User: The target is hemerythrin from Gammaproteobacteria: MPLITWSKDLSVGIESIDQQHKELISIINTLNDAMSLEDPRDIFRKSFTDLTQYTKKHFAYEEELFEKYGYQENIEHKRQHDELIVQLNELKDKFDHYQMDMTEQVMQFLKDWLTYHIQKSDKDYSQFLISCGAK

The starting minibinder is: MDELEKRAEELLEEAEEFMEIVEKSDDPEIKKAIVKLYEKIFLLDQKIRMFKNAIGNIKPSPEELEEVEEKMKEWEKEIEELEEELAEIKAKV

Modelled complex:
């Protein structure tokens, strides 16, 4: 059973963004699935790198839409994006330097790290961007 | 939330300082214990920061306010437990 199962509660109503959120979910689920392997470290490292790179790409995409359509809360939303990236880099750094193990608690943190942002902040832009024609 | 995050950061710094002290020790059980404790404290600090960030500067709804209060109580208890665990490990040295 995957750590994060896609549901309508996670949708922001914009297909391009929902697909990118599903990709982030897929990467986190790959990290979680690797916990059952005997020697998962290479998979963890690759998946953590993939998560970091895709997160930056995804946040840039949202921020470009905010600028294109003039989303009023764009500055605060970008501040939240910047902090989420800082947190992810700090976790990755601890993992890369053998200062943190990948545990169920770390995986629950990553789940909450993604899903709280989607549910608390990304949904705020949904109605506005849809009204502007974002797809 | 700022006060809770500051308390977690101070605990994290204390654990880091203790890890440096015991690094010269030949007692692997103490080294293992403090590393595990440090990881717990680090993750707790990250959870608090993530939740604070998700709330942002907007005024929370009544449901969000209740969630904040529940999380703060949970994390205060966890911080207290981690502070006790650190003190116990220090007493063995």
């Amino acid at each position: 059973m995957p750590l994060i199962t896609w549901s309508k509660d996670l949708s922001v109503g914009i297909e391009s963004i929902d697909q990118q959120h599903k990709e982030l979910i897929s990467i986190i689920n790959t990290l979680n699935d690797a916990m059952s392997l005997e020697d998962p470290r290479d998979i963890f490292r690759k998946s953590f790198t993939d998560l970091t790179q895709y997160t930056k790409k995804h946040f840039a995409y949202e921020e470009e839409l905010f600028e294109k359509y003039g989303y009023q809360e764009n500055i605060e939303h970008k501040r939240q994006h910047d902090e989420l990236i800082v947190q992810l880099n700090e976790l990755k750094d601890k993992f890369d330097h053998y200062q943190m193990d990948m545990t169920e608690q770390v995986m629950q943190f990553l789940k909450d790290w993604l899903t709280y942002h989607i549910q608390k902040s990304d949904k705020d832009y949904s109605q506005f961007l849809i009204s502007c024609g974002a797809k | 939330m700022d006060e809770l995050e500051k308390r977690a950061e101070e605990l994290l710094e204390e654990a880091e300082e203790f890890m440096e002290i015991v690094e010269k020790s030949d007692d692997p059980e103490i080294k293992k214990a403090i590393v595990k404790l440090y990881e717990k404290i680090f993750l707790l600090d990250q959870k608090i920061r993530m939740f604070k960030n998700a709330i942002g500067n907007i005024k929370p709804s009544p449901e969000e306010l209740e969630e904040v209060e529940e999380k703060m109580k949970e994390w205060e208890k966890e911080i207290e437990e981690l502070e006790e665990e650190l003190a116990e490990i220090k007493a063995k040295v």

Every structure and binding effect discussed here comes from computation, not experiment.

Is there any predicted binding penalty from E39I+F42H+F51L+E64V? On binder helix 2, E39 touches target M100 near D101, F42 lies against target E90, L91 and K94, and F51 meets target Y116. On helix 3, E64 grazes target K120.

Expert: Yes, a large predicted penalty, so the start remains the working design. I39 still touches M100, but H42 keeps only K94, and L51 and V64 have no steady partner. Lost aromatic packing is a likely cause.

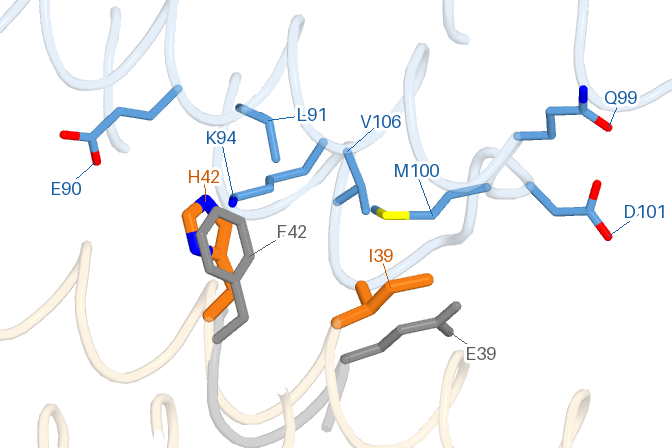
F42H and E39I near target L91, K94 and M100, with old side chains gray, new ones orange and target residues blue. Throughout, dashed lines are the polar contacts of just the one model drawn; the description keeps to bonds found in a majority of the models.

User: How does E39D+L43S compare with the working design? Binder E39 touches target M100, while L43, a turn along, rests on target Q105, V106 and F109.

Expert: It is predicted to do far worse. D39 keeps M100 and its negative charge, while S43 only skims M100 and V106. Serine is probably too small and polar for this greasy patch.

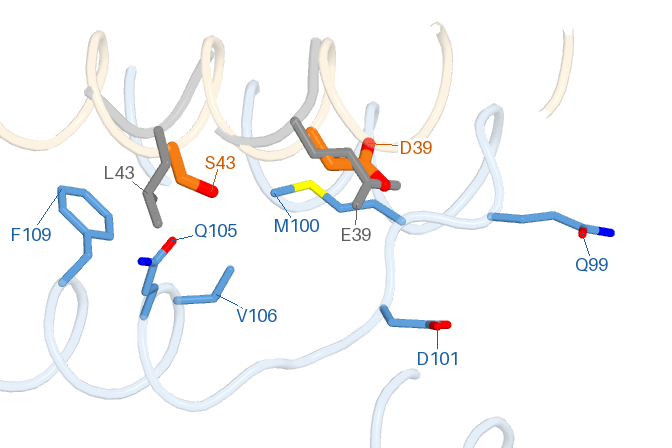
E39D and L43S near target M100, V106 and F109.

User: Say we make E16Q+R49I+N53L+G56K: gain, loss or no change? Binder R49 forms salt bridges with target E83 and E90, and N53 hydrogen-bonds to target R79 and Q80. Loop residue G56 brushes the target, and E16 on helix 1 is free.

Expert: A large predicted loss. The variant has no reliable bound arrangement, so new contacts are unknown. Replacing two polar anchors with hydrocarbon side chains plausibly contributes.

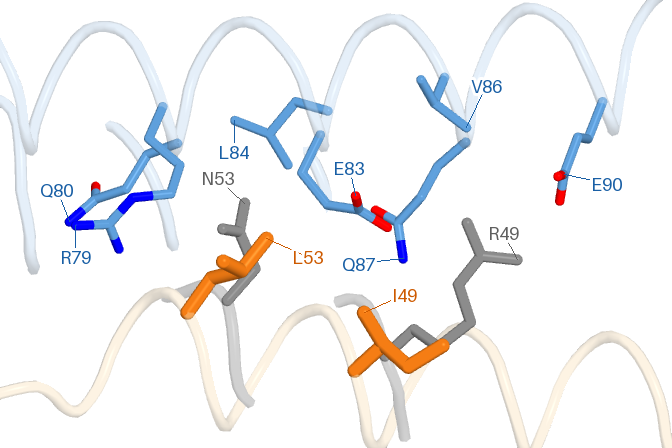
N53L and R49I with target R79, Q80, E83 and E90.

User: Is E16K+E39I+F42L a downgrade? Binder E16 is free, E39 touches target M100, and F42 covers target E90, L91 and K94.

Expert: Yes, a predicted downgrade. K16 stays free and I39 adds K94, but L42 hardly reaches the ring's former partners, and binder Y38 loses its hydrogen bond to K94. Leucine seems a poor substitute for the broad ring.

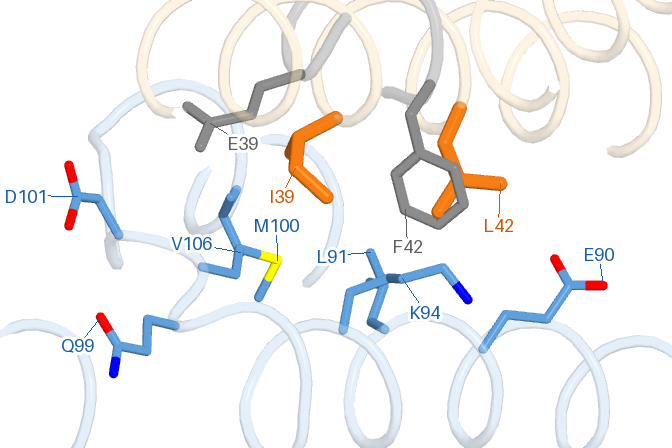
F42L and E39I near target E90, L91, K94 and M100.

User: Is Y38F+E39M+I48V+I79M expected to be tighter or looser? Binder Y38 hydrogen-bonds to target K94, E39 touches target M100, and neither isoleucine has a steady target contact.

Expert: Neither; predicted affinity is about the same, and the swaps are not kept. F38 rests on target K94 and Y98, M39 keeps M100, and the others stay free. The hydroxyl looks dispensable, unless new packing offsets its loss.

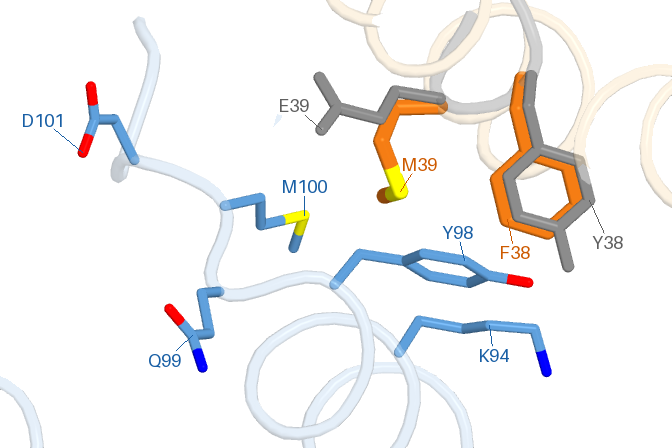
E39M and Y38F near target K94, Y98 and M100.

User: Any penalty from E39I+L43V+G56E+E64I? Binder E39 touches target M100, and L43 meets target Q105, V106 and F109. G56 grazes target E76, R79 and Q80, and E64 grazes target K120.

Expert: Yes, modelled binding weakens. E56 gains a salt bridge with R79 and I39 keeps M100, but V43 misses F109 and I64 touches nothing steadily. Lost packing may outweigh the new charge pair.

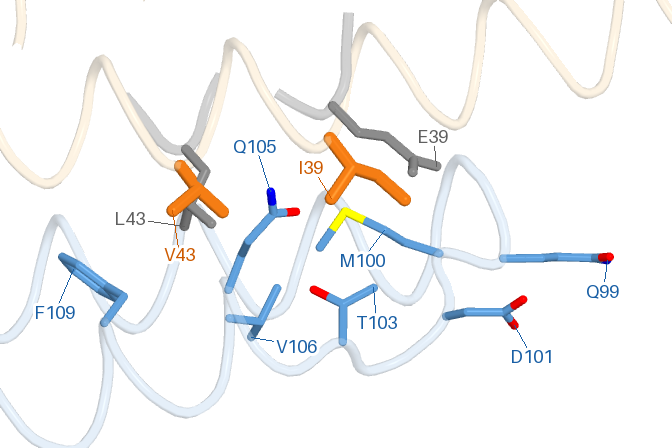
L43V and E39I near target M100, Q105, V106 and F109.

User: Evaluate E64G+K71E. On binder helix 3, E64 and K71 lightly touch target K120 and Y116, respectively.

Expert: It is expected to underperform the working design. Both faint contacts vanish, which hardly explains the drop. Glycine might destabilize the helix.

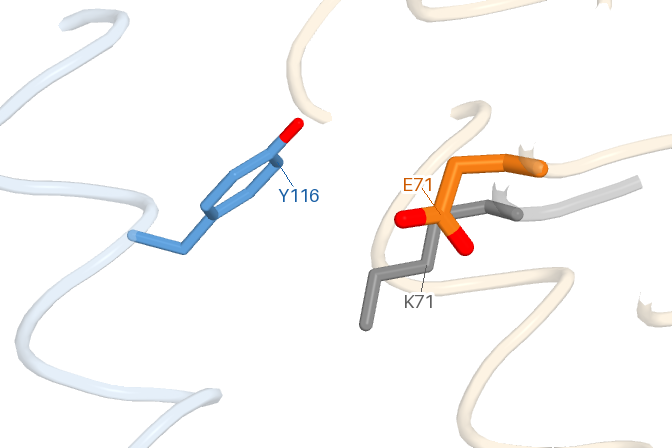
K71E near target Y116.

User: Suppose we introduce E39W+A54H+G56S: gain, loss or neither? Binder E39 touches target M100 near the like-charged D101, A54 meets target K120, and G56 skims the surface around target R79.

Expert: A predicted gain, and this becomes the working design. W39 nestles among target L91, K94, F95, M100 and V106. H54 touches target L84, Y116 and K120 and hydrogen-bonds to H117, while S56 has no steady contact. Tryptophan plausibly fills a hydrophobic site that smaller residues cannot span, though the swaps share the credit.

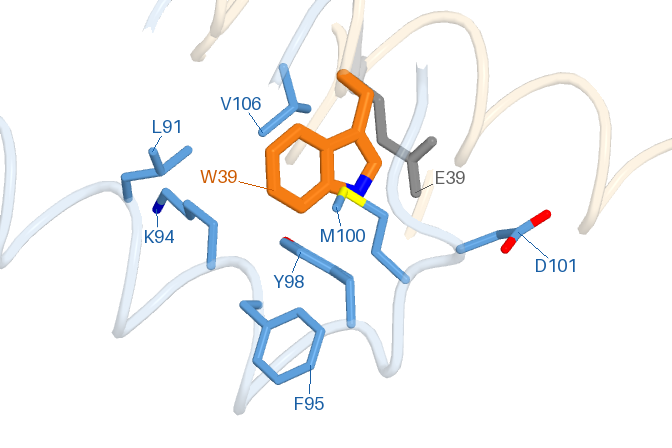
E39W with target L91, K94, F95, M100 and V106.

User: Should L43T+R49F+N53K count as a downgrade? Binder L43 sits against target V106, R49 pairs with target E83 and E90, and N53 bonds to target R79 and Q80.

Expert: Yes, a steep predicted downgrade, with no trustworthy placement to inspect. Phenylalanine cannot form those salt bridges, lysine may repel R79, and threonine offers less hydrophobic surface.

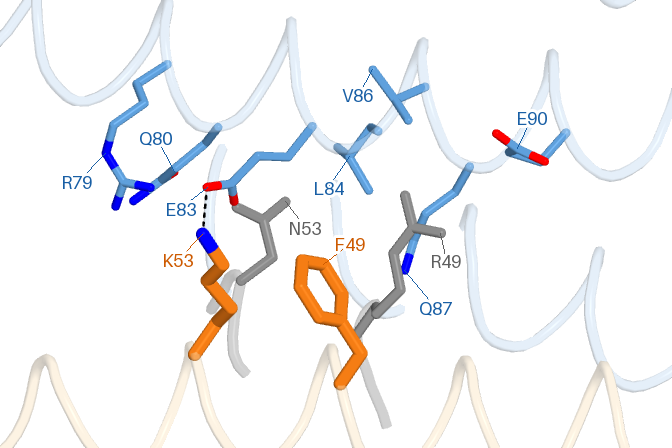
N53K and R49F with target R79, Q80, E83 and E90.

User: Is K40L+N53Y+H54Y+E67Y predicted to be tighter or looser? Binder K40 is free, N53 bonds to target R79 and Q80, H54 bonds to target H117, and E67 on helix 3 starts out paired with target K120.

Expert: It is predicted to be far looser. L40 reaches target Q105 and Y67 bonds to target Y116, but Y53 merely leans on target R79 and E83, and Y54 keeps only K120. The bulky rings probably sacrifice useful hydrogen bonds.

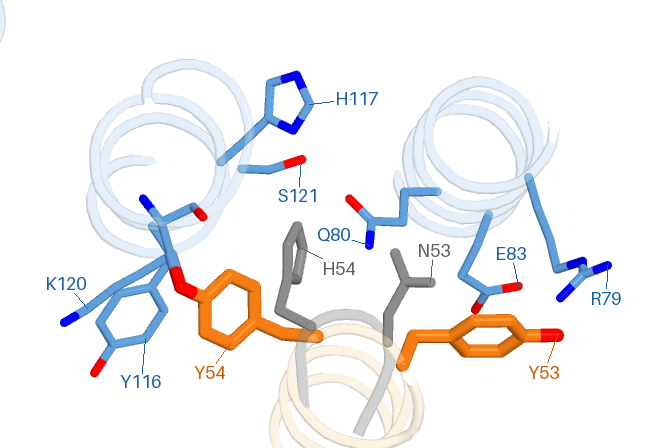
H54Y and N53Y near target R79, E83, H117 and K120.

User: Does W39V+H54D carry a penalty? Binder W39 spans the site around target F95, and H54 contacts target L84, Y116, H117 and K120.

Expert: Yes, a heavy computed penalty. V39 retains only target M100, and D54 loses L84 and H117. Both side chains seem too small for their sites.

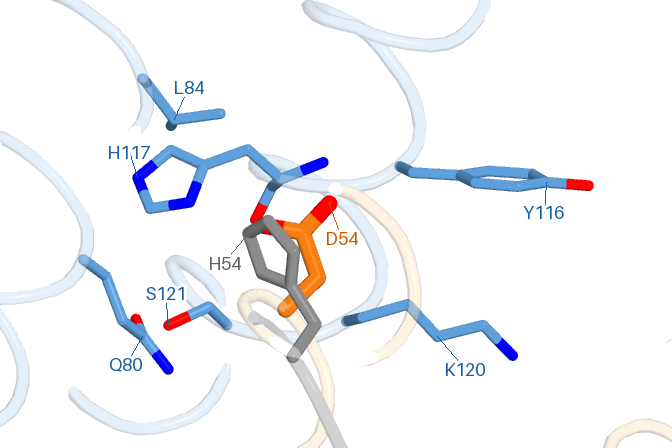
H54D near target L84, Y116, H117 and K120.

User: How does Y38F+N53D measure up? Binder Y38 now rests on target K94 and Y98, and N53 bonds to target R79 and the Q80 backbone.

Expert: It is predicted to fall short. F38 keeps both partners. D53 forms a salt bridge with R79 but loses Q80, and binder H54 loses its bond to target H117. Aspartate's side chain cannot donate a hydrogen bond as asparagine's does, which may matter here.

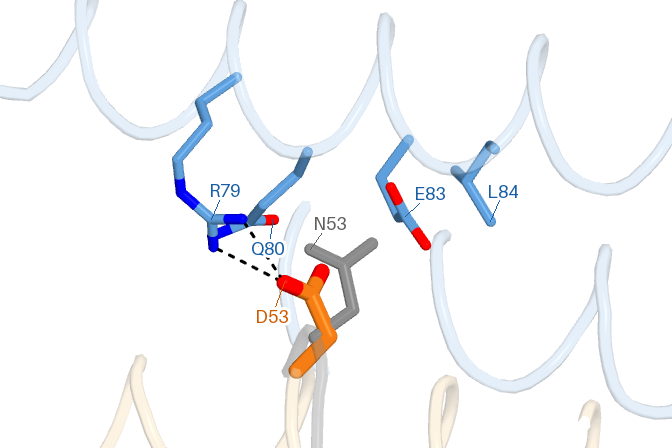
N53D near target R79, Q80 and E83.

User: Gain, loss or no change from F42L+K47E+F51I+E64Q? Binder F42 covers target E90, L91 and K94, and F51 meets target Y116. K47 and E64 just brush target F109 and K120, respectively.

Expert: A large modelled loss. L42 drops E90 and Q64 drops K120, while E47 and I51 keep their partners. Binder N53 and H54 also lose hydrogen bonds, suggesting that the helix sits less well without its rings.

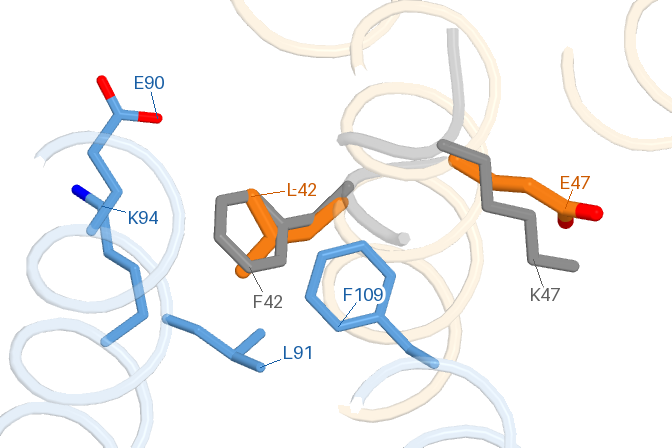
F42L and K47E near target E90, L91, K94 and F109.

User: Would E23L+V35K be a downgrade? These sit on binder helices 1 and 2, without steady target contacts.

Expert: No, a predicted upgrade, and both join the working design. L23 meets target Y98, while K35 bonds to the backbone of target Y98 and Q99 and lies against M100. Binder E16 and E20 also gain hydrogen bonds to Y98. Widening the interface probably helps.

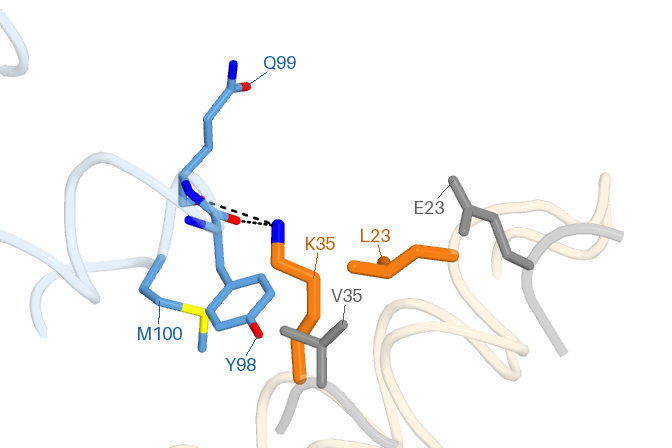
V35K and E23L near target Y98, Q99 and M100.

User: Is the modelled complex tighter or looser with M19L+M50L+L65E+E84K? Binder M19 touches target Y98, M50 touches target D112 and W113, and binder L65 and E84 on helix 3 have no steady target partner.

Expert: It is predicted to be tighter, so these swaps carry forward. L19 keeps Y98, L50 adds target F109 and Y116, and the other two stay free. Leucine may fit this aromatic patch better, but its effect is not isolated.

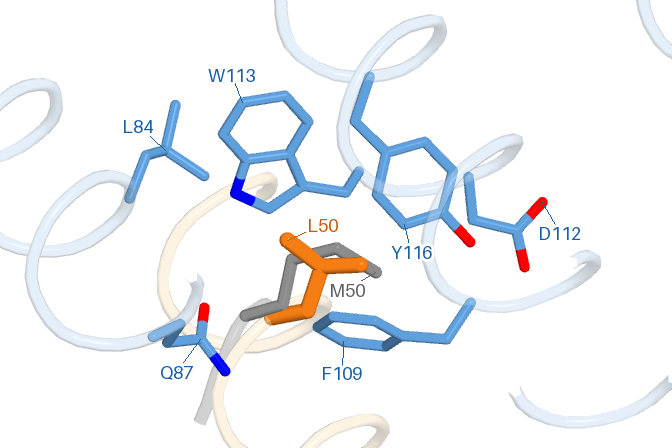
M50L with target F109, D112, W113 and Y116.

User: Any penalty from L19K+E20R? Both binder residues lie against target Y98, and E20 also hydrogen-bonds to it.

Expert: Yes, a predicted penalty. Neither new residue holds a contact, binder E16 and L23 lose Y98 too, and E16 loses a salt bridge with target K94. Added positive charge near K94 may push helix 1 away.

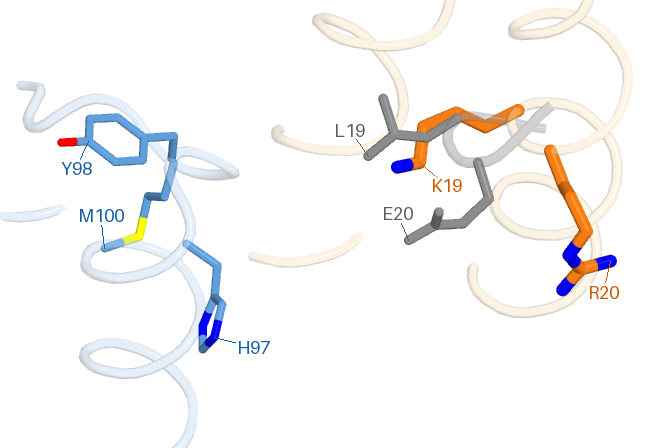
E20R and L19K near target H97, Y98 and M100.

User: Which design is best overall?

Expert: The one carrying M19L+E23L+V35K+E39W+M50L+A54H+G56S+L65E+E84K, predicted to bind far better than the start: MDELEKRAEELLEEAEEFLEIVLKSDDPEIKKAIKKLYWKIFLLDQKIRLFKNHISNIKPSPEEEEEVEEKMKEWEKEIEELEKELAEIKAKV

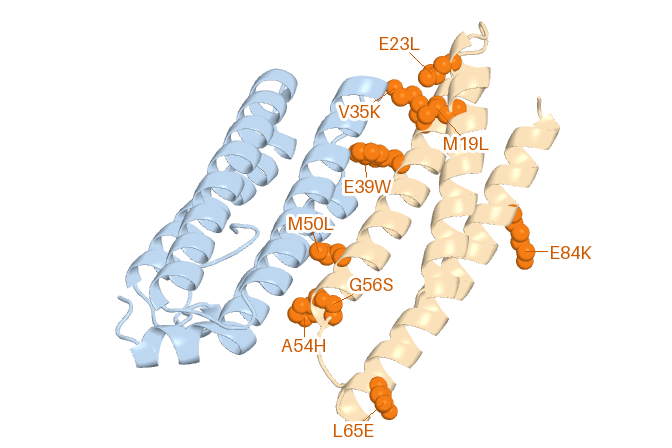
The final complex, with the target pale blue, the binder pale orange and changed side chains as orange spheres.

User: What does this target want from a binder?

Expert: The predictions favor a helix 2 with hydrophobic anchors: tryptophan at 39 by target F95 and M100, phenylalanine at 42 over target L91 and K94, leucine at 43 against target V106, and leucine at 50 and phenylalanine at 51 around target Y116.

They also favor arginine at 49 for target E83 and E90, asparagine at 53 for target R79 and Q80, and histidine at 54 by target Y116 and K120. Around target Y98, they prefer binder leucines at 19 and 23, glutamates at 16 and 20, and a backbone-bonding lysine at 35.

They disfavor shrinking the hydrophobic anchors, replacing R49 or N53, and making 19 and 20 positive. Because the swaps come in groups, each single-position preference remains an inference.